Fitting a nanobody to a phage tail protein from Aquirufa

The chosen site on this Aquirufa phage tail protein posed a problem of mixed chemistry. Its strands presented leucines and aromatic rings, which suit nonpolar partners, while the neighboring loops carried charges and backbone groups that need hydrogen bonds once water is displaced. A binder had to accommodate both. Every structure and binding effect described here came from computation, and none was measured.

Target sequence: MTEYPNPDYYFKVEYGKLEMSFLEINGLDATSNGTKASNIELRKGLCPNNSLFESLILSNFSRGLDKKIHVKTLKITLMNTNREAIRIWKCKDSYPITCNISNYETESGYCVIDRLIFVYTYLTRKL

Starting nanobody sequence: EVQLVESGGGVVQPGGSLRLSCVASRITGSPLAMAWYRQTPGNQRDWLATILTSGSTKYADSVKGRFTVSRDNAKNTVYLQMNSLRPEDTALYYCRDDVRDYWGQGTLVTVSS

Residues are numbered sequentially along each chain, not by an antibody convention. In the starting model, the binder's CDR1 loop lay against target Y10, S21, F22, L23 and L46. CDR2 reached target L46, P48, R83 and Y110, CDR3 met target L23, K44, G45 and Y110, and the framework touched target E107 and S108. Each step mutated the binder and compared it with the parent sequence, meaning the best design up to that point.

1. Predicted binding after G29→P/V99→Y deteriorated sharply. Binder G29 in CDR1 had only brushed target D8 and Y9, while V99 in CDR3 had rested on target K44 and G45. The variant could not be placed reliably on the target. Proline restricts the backbone and tyrosine needs more room than valine, so either might have disturbed the fit. The parent sequence was kept.

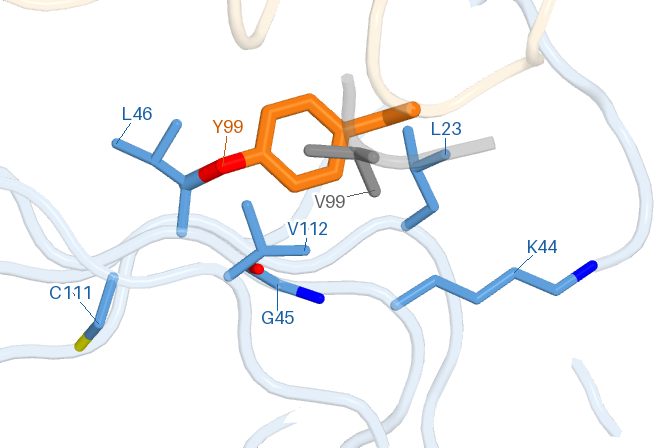
V99→Y near target K44, G45, L46 and V112, with the old side chain gray, the new one orange and target residues blue. Dashes in these pictures mark polar contacts in a single prediction; the text follows the consensus of the predictions, so the two can differ.

2. Binding was evaluated for P31→I/T53→I, which helped in the prediction. In CDR2, binder T53 had made a backbone hydrogen bond to target R83, whereas I53 packed against target Y10, a natural partner for a branched hydrocarbon. In CDR1, P31 had grazed target D8 and I31 found no lasting contact. Binder S30 also gained a hydrogen bond to the target Y9 backbone, and D98 settled against target Y110. Better packing or a freer CDR1 could have contributed. This variant became the parent sequence.

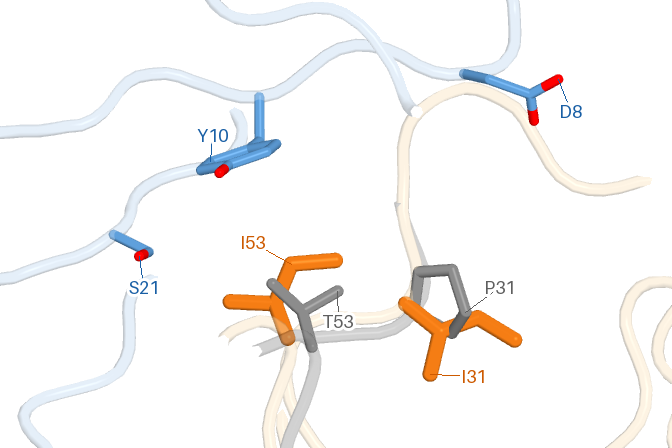
T53→I/P31→I beside target D8, Y10 and S21.

3. The S54→L/D98→S variant was predicted to bind much less strongly. Binder S54 in CDR2 had hydrogen-bonded through its backbone to target R83, and D98 in CDR3 had both hydrogen-bonded to and packed on target Y110. No dependable binding arrangement emerged. Serine may have been too short to replace the carboxylate, although the leucine could also have mattered. Neither mutation was retained.

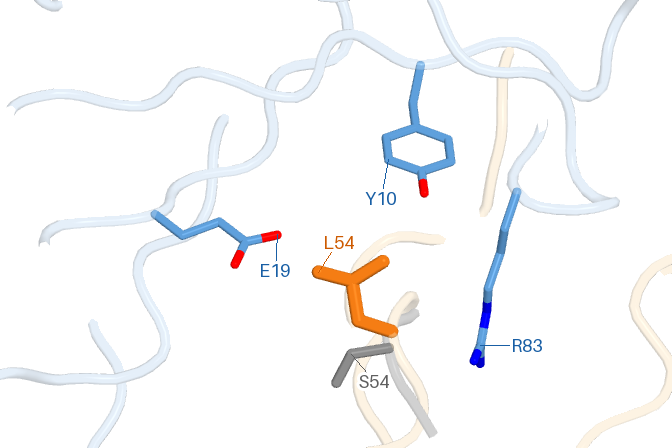
S54→L with target Y10, E19 and R83.

4. Modelled binding after S30→F/V99→W fell steeply. Binder S30 had hydrogen-bonded to the target Y9 backbone. F30 instead spread over target P7 through Y10 and T81, while W99 touched target K44 and V112 as valine had in the parent model. Meanwhile binder L32 lost target Y10 and F22, and A33 lost target L46. The large rings may have pried CDR1 off the strands, and the pair was discarded.

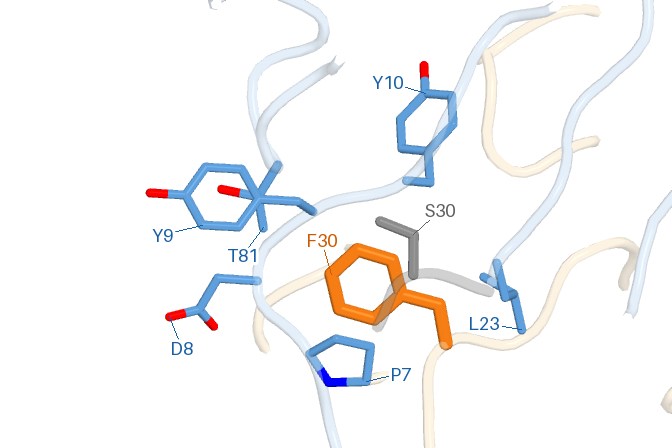
S30→F among target P7, D8, Y9, Y10 and T81.

5. Evaluation of L32→Y/V99→R predicted serious harm to binding. Binder L32 in CDR1 had been nestled among target Y10, S21, F22, L23, G45 and L46, with V99 against target K44 and V112. The variant had no trustworthy docked structure. Tyrosine might have crowded the leucine's patch, and arginine brought both length and positive charge toward a target lysine. The parent sequence stood.

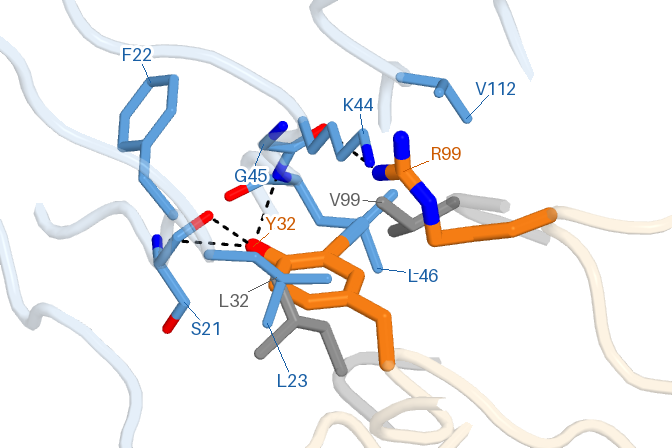
L32→Y/V99→R near target F22, L23, K44, L46 and V112.

6. The L32→N/A33→L variant was expected to bind far more weakly. Both positions lay in CDR1, with binder L32 on the nonpolar patch and A33 against target L46. The model could not settle on a complex. Asparagine is close to leucine in size, but its amide is costly to bury without partners, and the extra bulk at position 33 may have added strain. Both mutations were dropped.

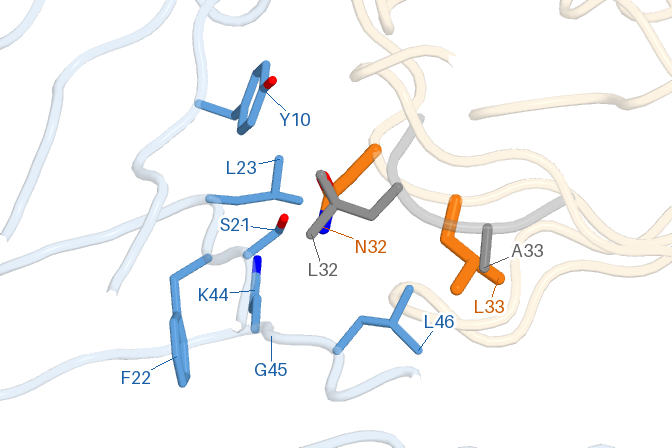
L32→N/A33→L facing target Y10, F22, L23 and L46.

7. Computed binding after L32→V/S54→L deteriorated. Binder V32 reached only target L23 and L46, giving up the rest of the leucine's patch, and A33 lost target L46. Binder L54 kept the backbone hydrogen bond to target R83 and added packing there. That made the shorter side chain at position 32 the likelier cause, though it was not tested alone. The parent sequence was unchanged.

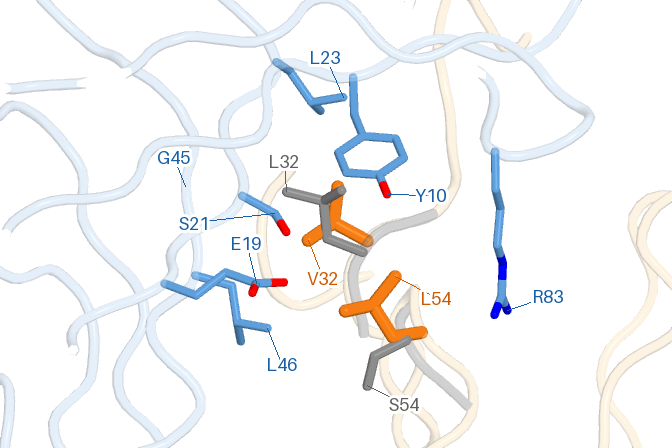
L32→V/S54→L with target Y10, L23, L46 and R83.

8. Binding was evaluated for G29→S/D98→E, and the model indicated a benefit. Binder E98 preserved the aspartate's hydrogen bond and packing with target Y110, and V99 gained contact with target L46. In CDR1, G29 had shared a backbone hydrogen bond with target P7, whereas S29 only skimmed target D8 and L23. Binder S30 lost its bonds to target Y9, and A33 left target L46. Glutamate's longer reach may have eased the fit, but these mixed changes did not clearly explain the gain. This became the new parent sequence.

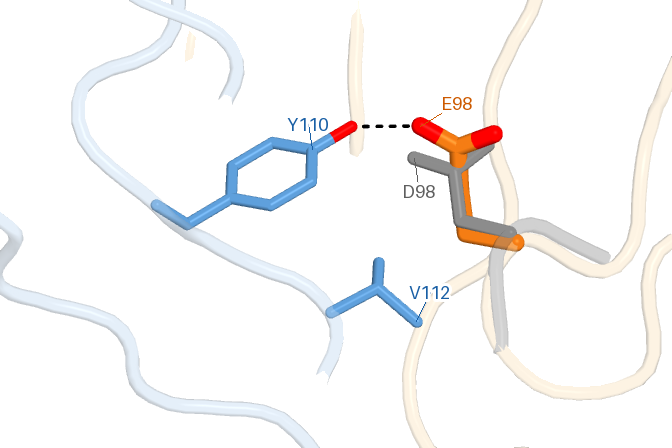
D98→E beside target Y110 and V112.

9. The S54→D/E98→K variant probably bound much less strongly, according to the model. Binder K98 abandoned target Y110 for a salt bridge with target E105, and D54 lost the backbone bond to target R83, barely reaching target P48. Binder T50 and K58 also lost interactions with target Y110. The new ion pair apparently could not pay for these losses, and the variant was set aside.

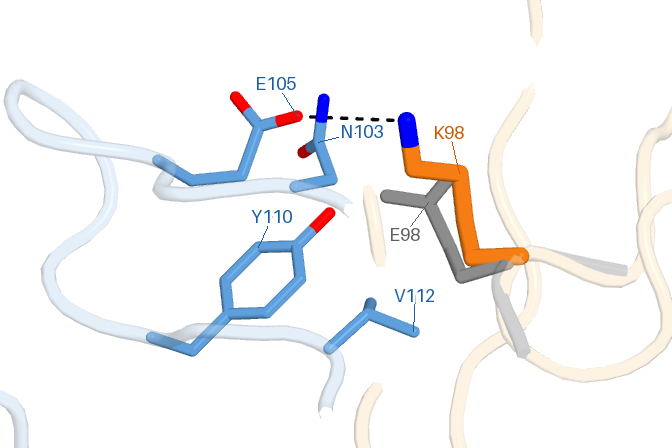
E98→K near target N103, E105 and Y110.

10. Predicted binding after L32→T/S54→G worsened greatly. Binder T32 kept just a faint contact with target L46, and G54 lost the hydrogen bond to target R83. Binder I31 moved onto target Y10, S21 and F22, while V99 lost target L46. Threonine was probably too small and polar for the patch, and its neighbor's partial takeover seemed a poor substitute. The parent sequence remained.

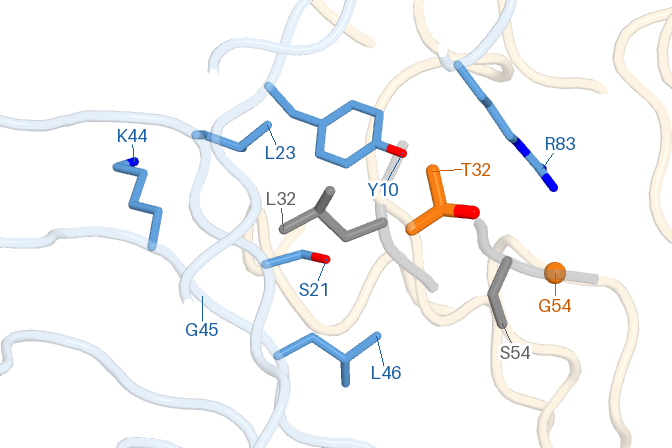
L32→T/S54→G with target Y10, L23, L46 and R83.

11. When A35→T/S54→T was evaluated, it hurt predicted binding badly. Binder A35, at the end of CDR1, had lightly touched target Y110, and T35 made no stable contact. T54 preserved the backbone bond to target R83. However, binder T50 lost its hydrogen bond to target Y110, and framework D61 lost its backbone bond to target E107. Added branching may have shifted this side of the interface. Neither mutation was kept.

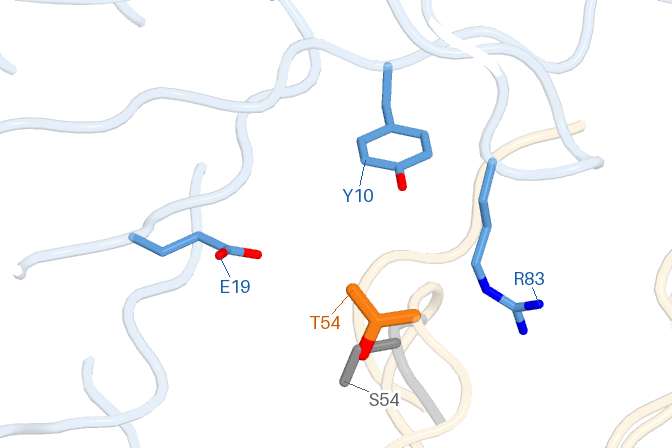
S54→T near target Y10, E19 and R83.

12. The S29→R/A35→W variant was predicted to bind far less tightly. Both residues had been marginal contacts. Binder R29 now hydrogen-bonded to target Y9 and packed on it and L23, while W35 packed on target L46 and hydrogen-bonded to target S108. Yet binder T50 lost its hold on target Y110, and L52 left target P48. The new contacts seemed to come at the expense of CDR2's fit, and the parent sequence was retained.

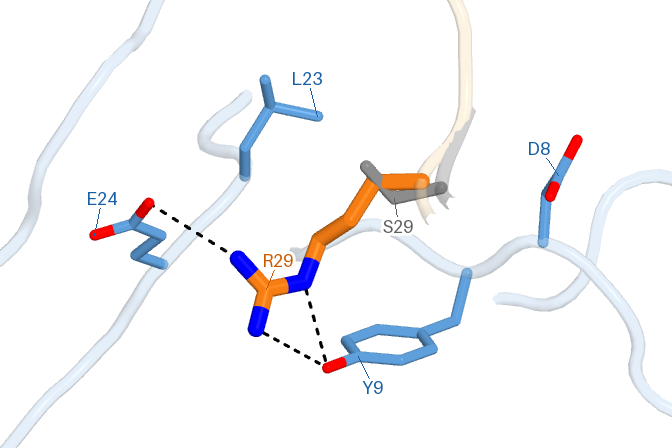
S29→R alongside target D8, Y9, L23 and E24.

13. Modelled binding after S54→G/R96→G declined. Binder G54 again lost the backbone bond to target R83, perhaps because glycine loosened the loop. In CDR3, R96 had only grazed target N103, and G96 had no consistent partner, although removing the arginine could have affected the nanobody's own structure. The drop was smaller than in step 10, hinting that L32→T had added to the damage there. These mutations were not carried forward.

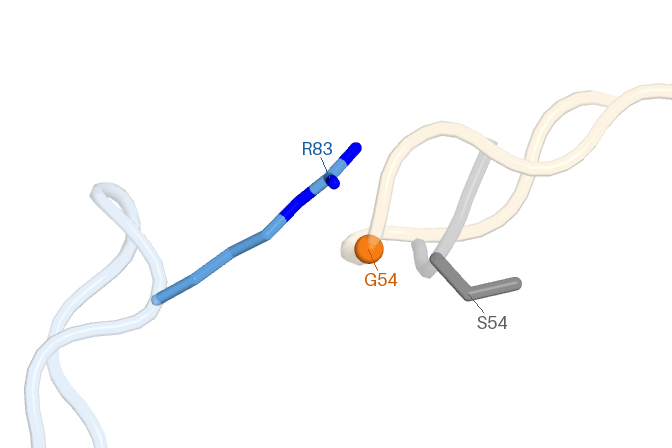
S54→G next to target R83.

14. Binding was evaluated for L52→Y/I53→D, which was computed to hurt it severely. In CDR2, binder Y52 kept the leucine's contacts with target L46 and P48 and also reached target Y110, while K58 lost that ring and D61 lost its bond to target E107. D53 still lay against target Y10, but offered a carboxylate in place of hydrocarbon. Crowding at target Y110 and a poorly solvated charge were both plausible costs. The parent sequence stayed.

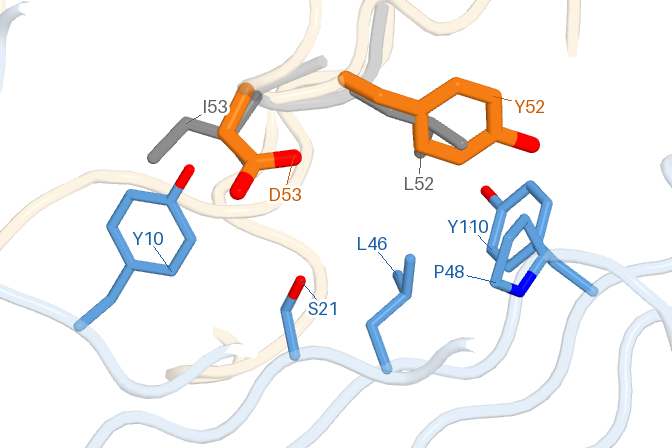
L52→Y/I53→D against target Y10, L46, P48 and Y110.

15. The A35→Y/T50→Y variant was expected to bind much more weakly. In CDR2, binder T50 had hydrogen-bonded to and packed on target Y110, whereas Y50 merely brushed target P48 and S108. Binder Y35 took up packing on target Y110, but K58 moved from that ring to target S108 and D61 separated from target E107. The rings probably needed more space than this region offered, and both were rejected.

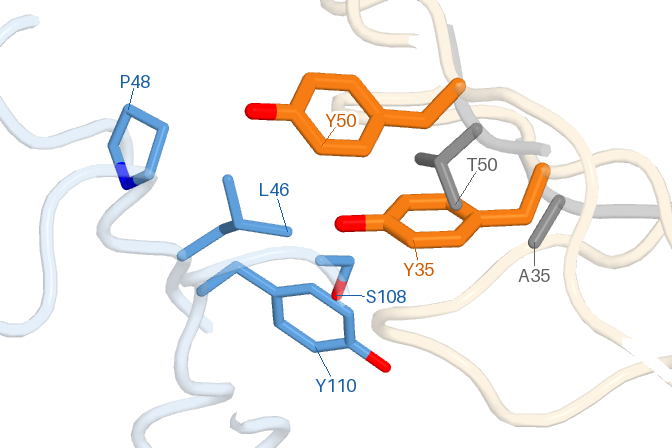
T50→Y/A35→Y around target L46, P48, S108 and Y110.

16. Computed binding after S29→K/A35→L deteriorated. Binder K29 gained packing on target P7 and a backbone hydrogen bond to target D8, while L35, like alanine, hardly touched target Y110. Binder L32 lost target Y10, and framework W47 lost target E107 and S108. Gains at the edge apparently did not offset the lost packing, so the parent sequence was kept.

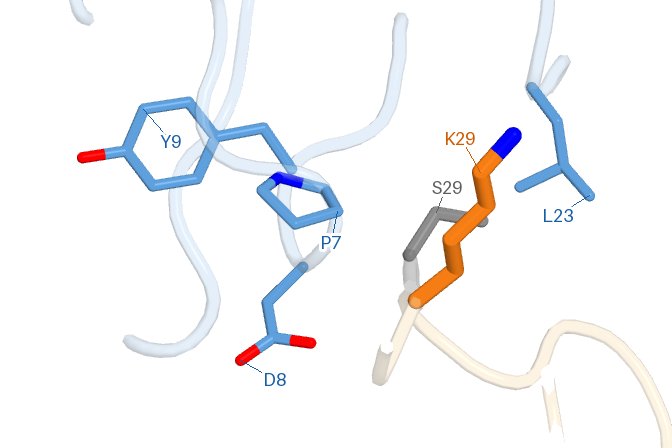
S29→K by target P7, D8, Y9 and L23.

17. Binding was evaluated for I27→T/S30→N, which neither helped nor hurt appreciably in the prediction. In CDR1, binder T27 packed on target D8 as isoleucine had. S30 had hydrogen-bonded to the target D8 backbone and packed on target Y10. N30 extended the bonding to the backbones of target P7 and Y9 and also touched target D8 and L23. The added bonds may simply have replaced bonds to water. The parent sequence was not replaced.

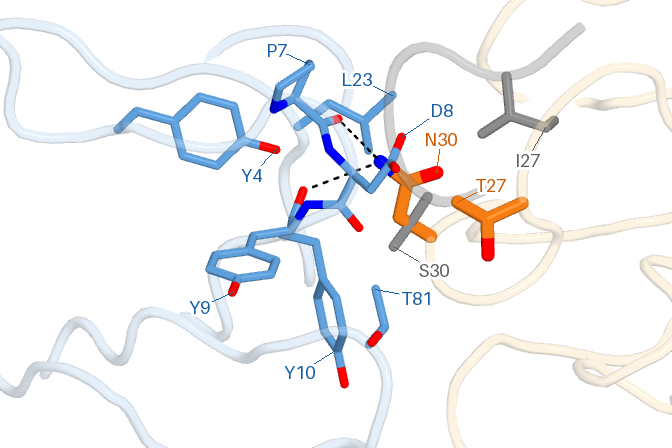
S30→N/I27→T with target P7, D8, Y9, Y10 and L23.

The best design overall came from step 8 and carried G29→S/P31→I/T53→I/D98→E. It was predicted to bind better than the starting nanobody, with a confidently modelled interface.

Final sequence: EVQLVESGGGVVQPGGSLRLSCVASRITSSILAMAWYRQTPGNQRDWLATILISGSTKYADSVKGRFTVSRDNAKNTVYLQMNSLRPEDTALYYCRDEVRDYWGQGTLVTVSS

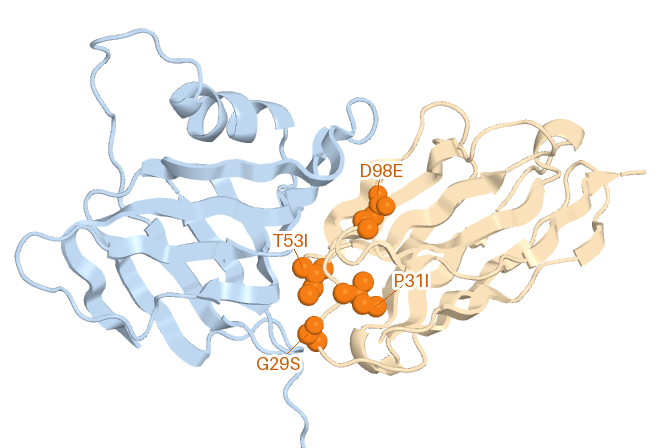
The whole final complex, with the target pale blue, the binder pale orange and side chains that differ from the start as orange spheres.

Because mutations always came in pairs, the preferences at individual positions remained inferences. The predictions favored leucine at binder position 32, covering target Y10, S21, F22, L23, G45 and L46. Variants with larger, smaller or more polar residues there all fared worse. Around it, they favored moderately sized nonpolar side chains: binder V99 on target K44, G45 and L46, L52 on target L46 and P48, and I53 on target Y10.

Target Y110 appeared to be the other anchor, best served by binder T50 and an acidic residue at position 98, with glutamate in the best design and K58 packed alongside. The predictions also favored serine at binder position 54, its backbone bonded to target R83, and a small polar residue at position 30, serine or asparagine, facing the backbone around target D8.

What the predictions disfavored most consistently was added bulk: anything tried in place of binder A35, aromatic rings at positions 30, 50, 52 or 99, and long basic side chains at 29, 98 or 99. They favored preserving the fit around the leucine patch and target Y110 over collecting new contacts that disturbed either.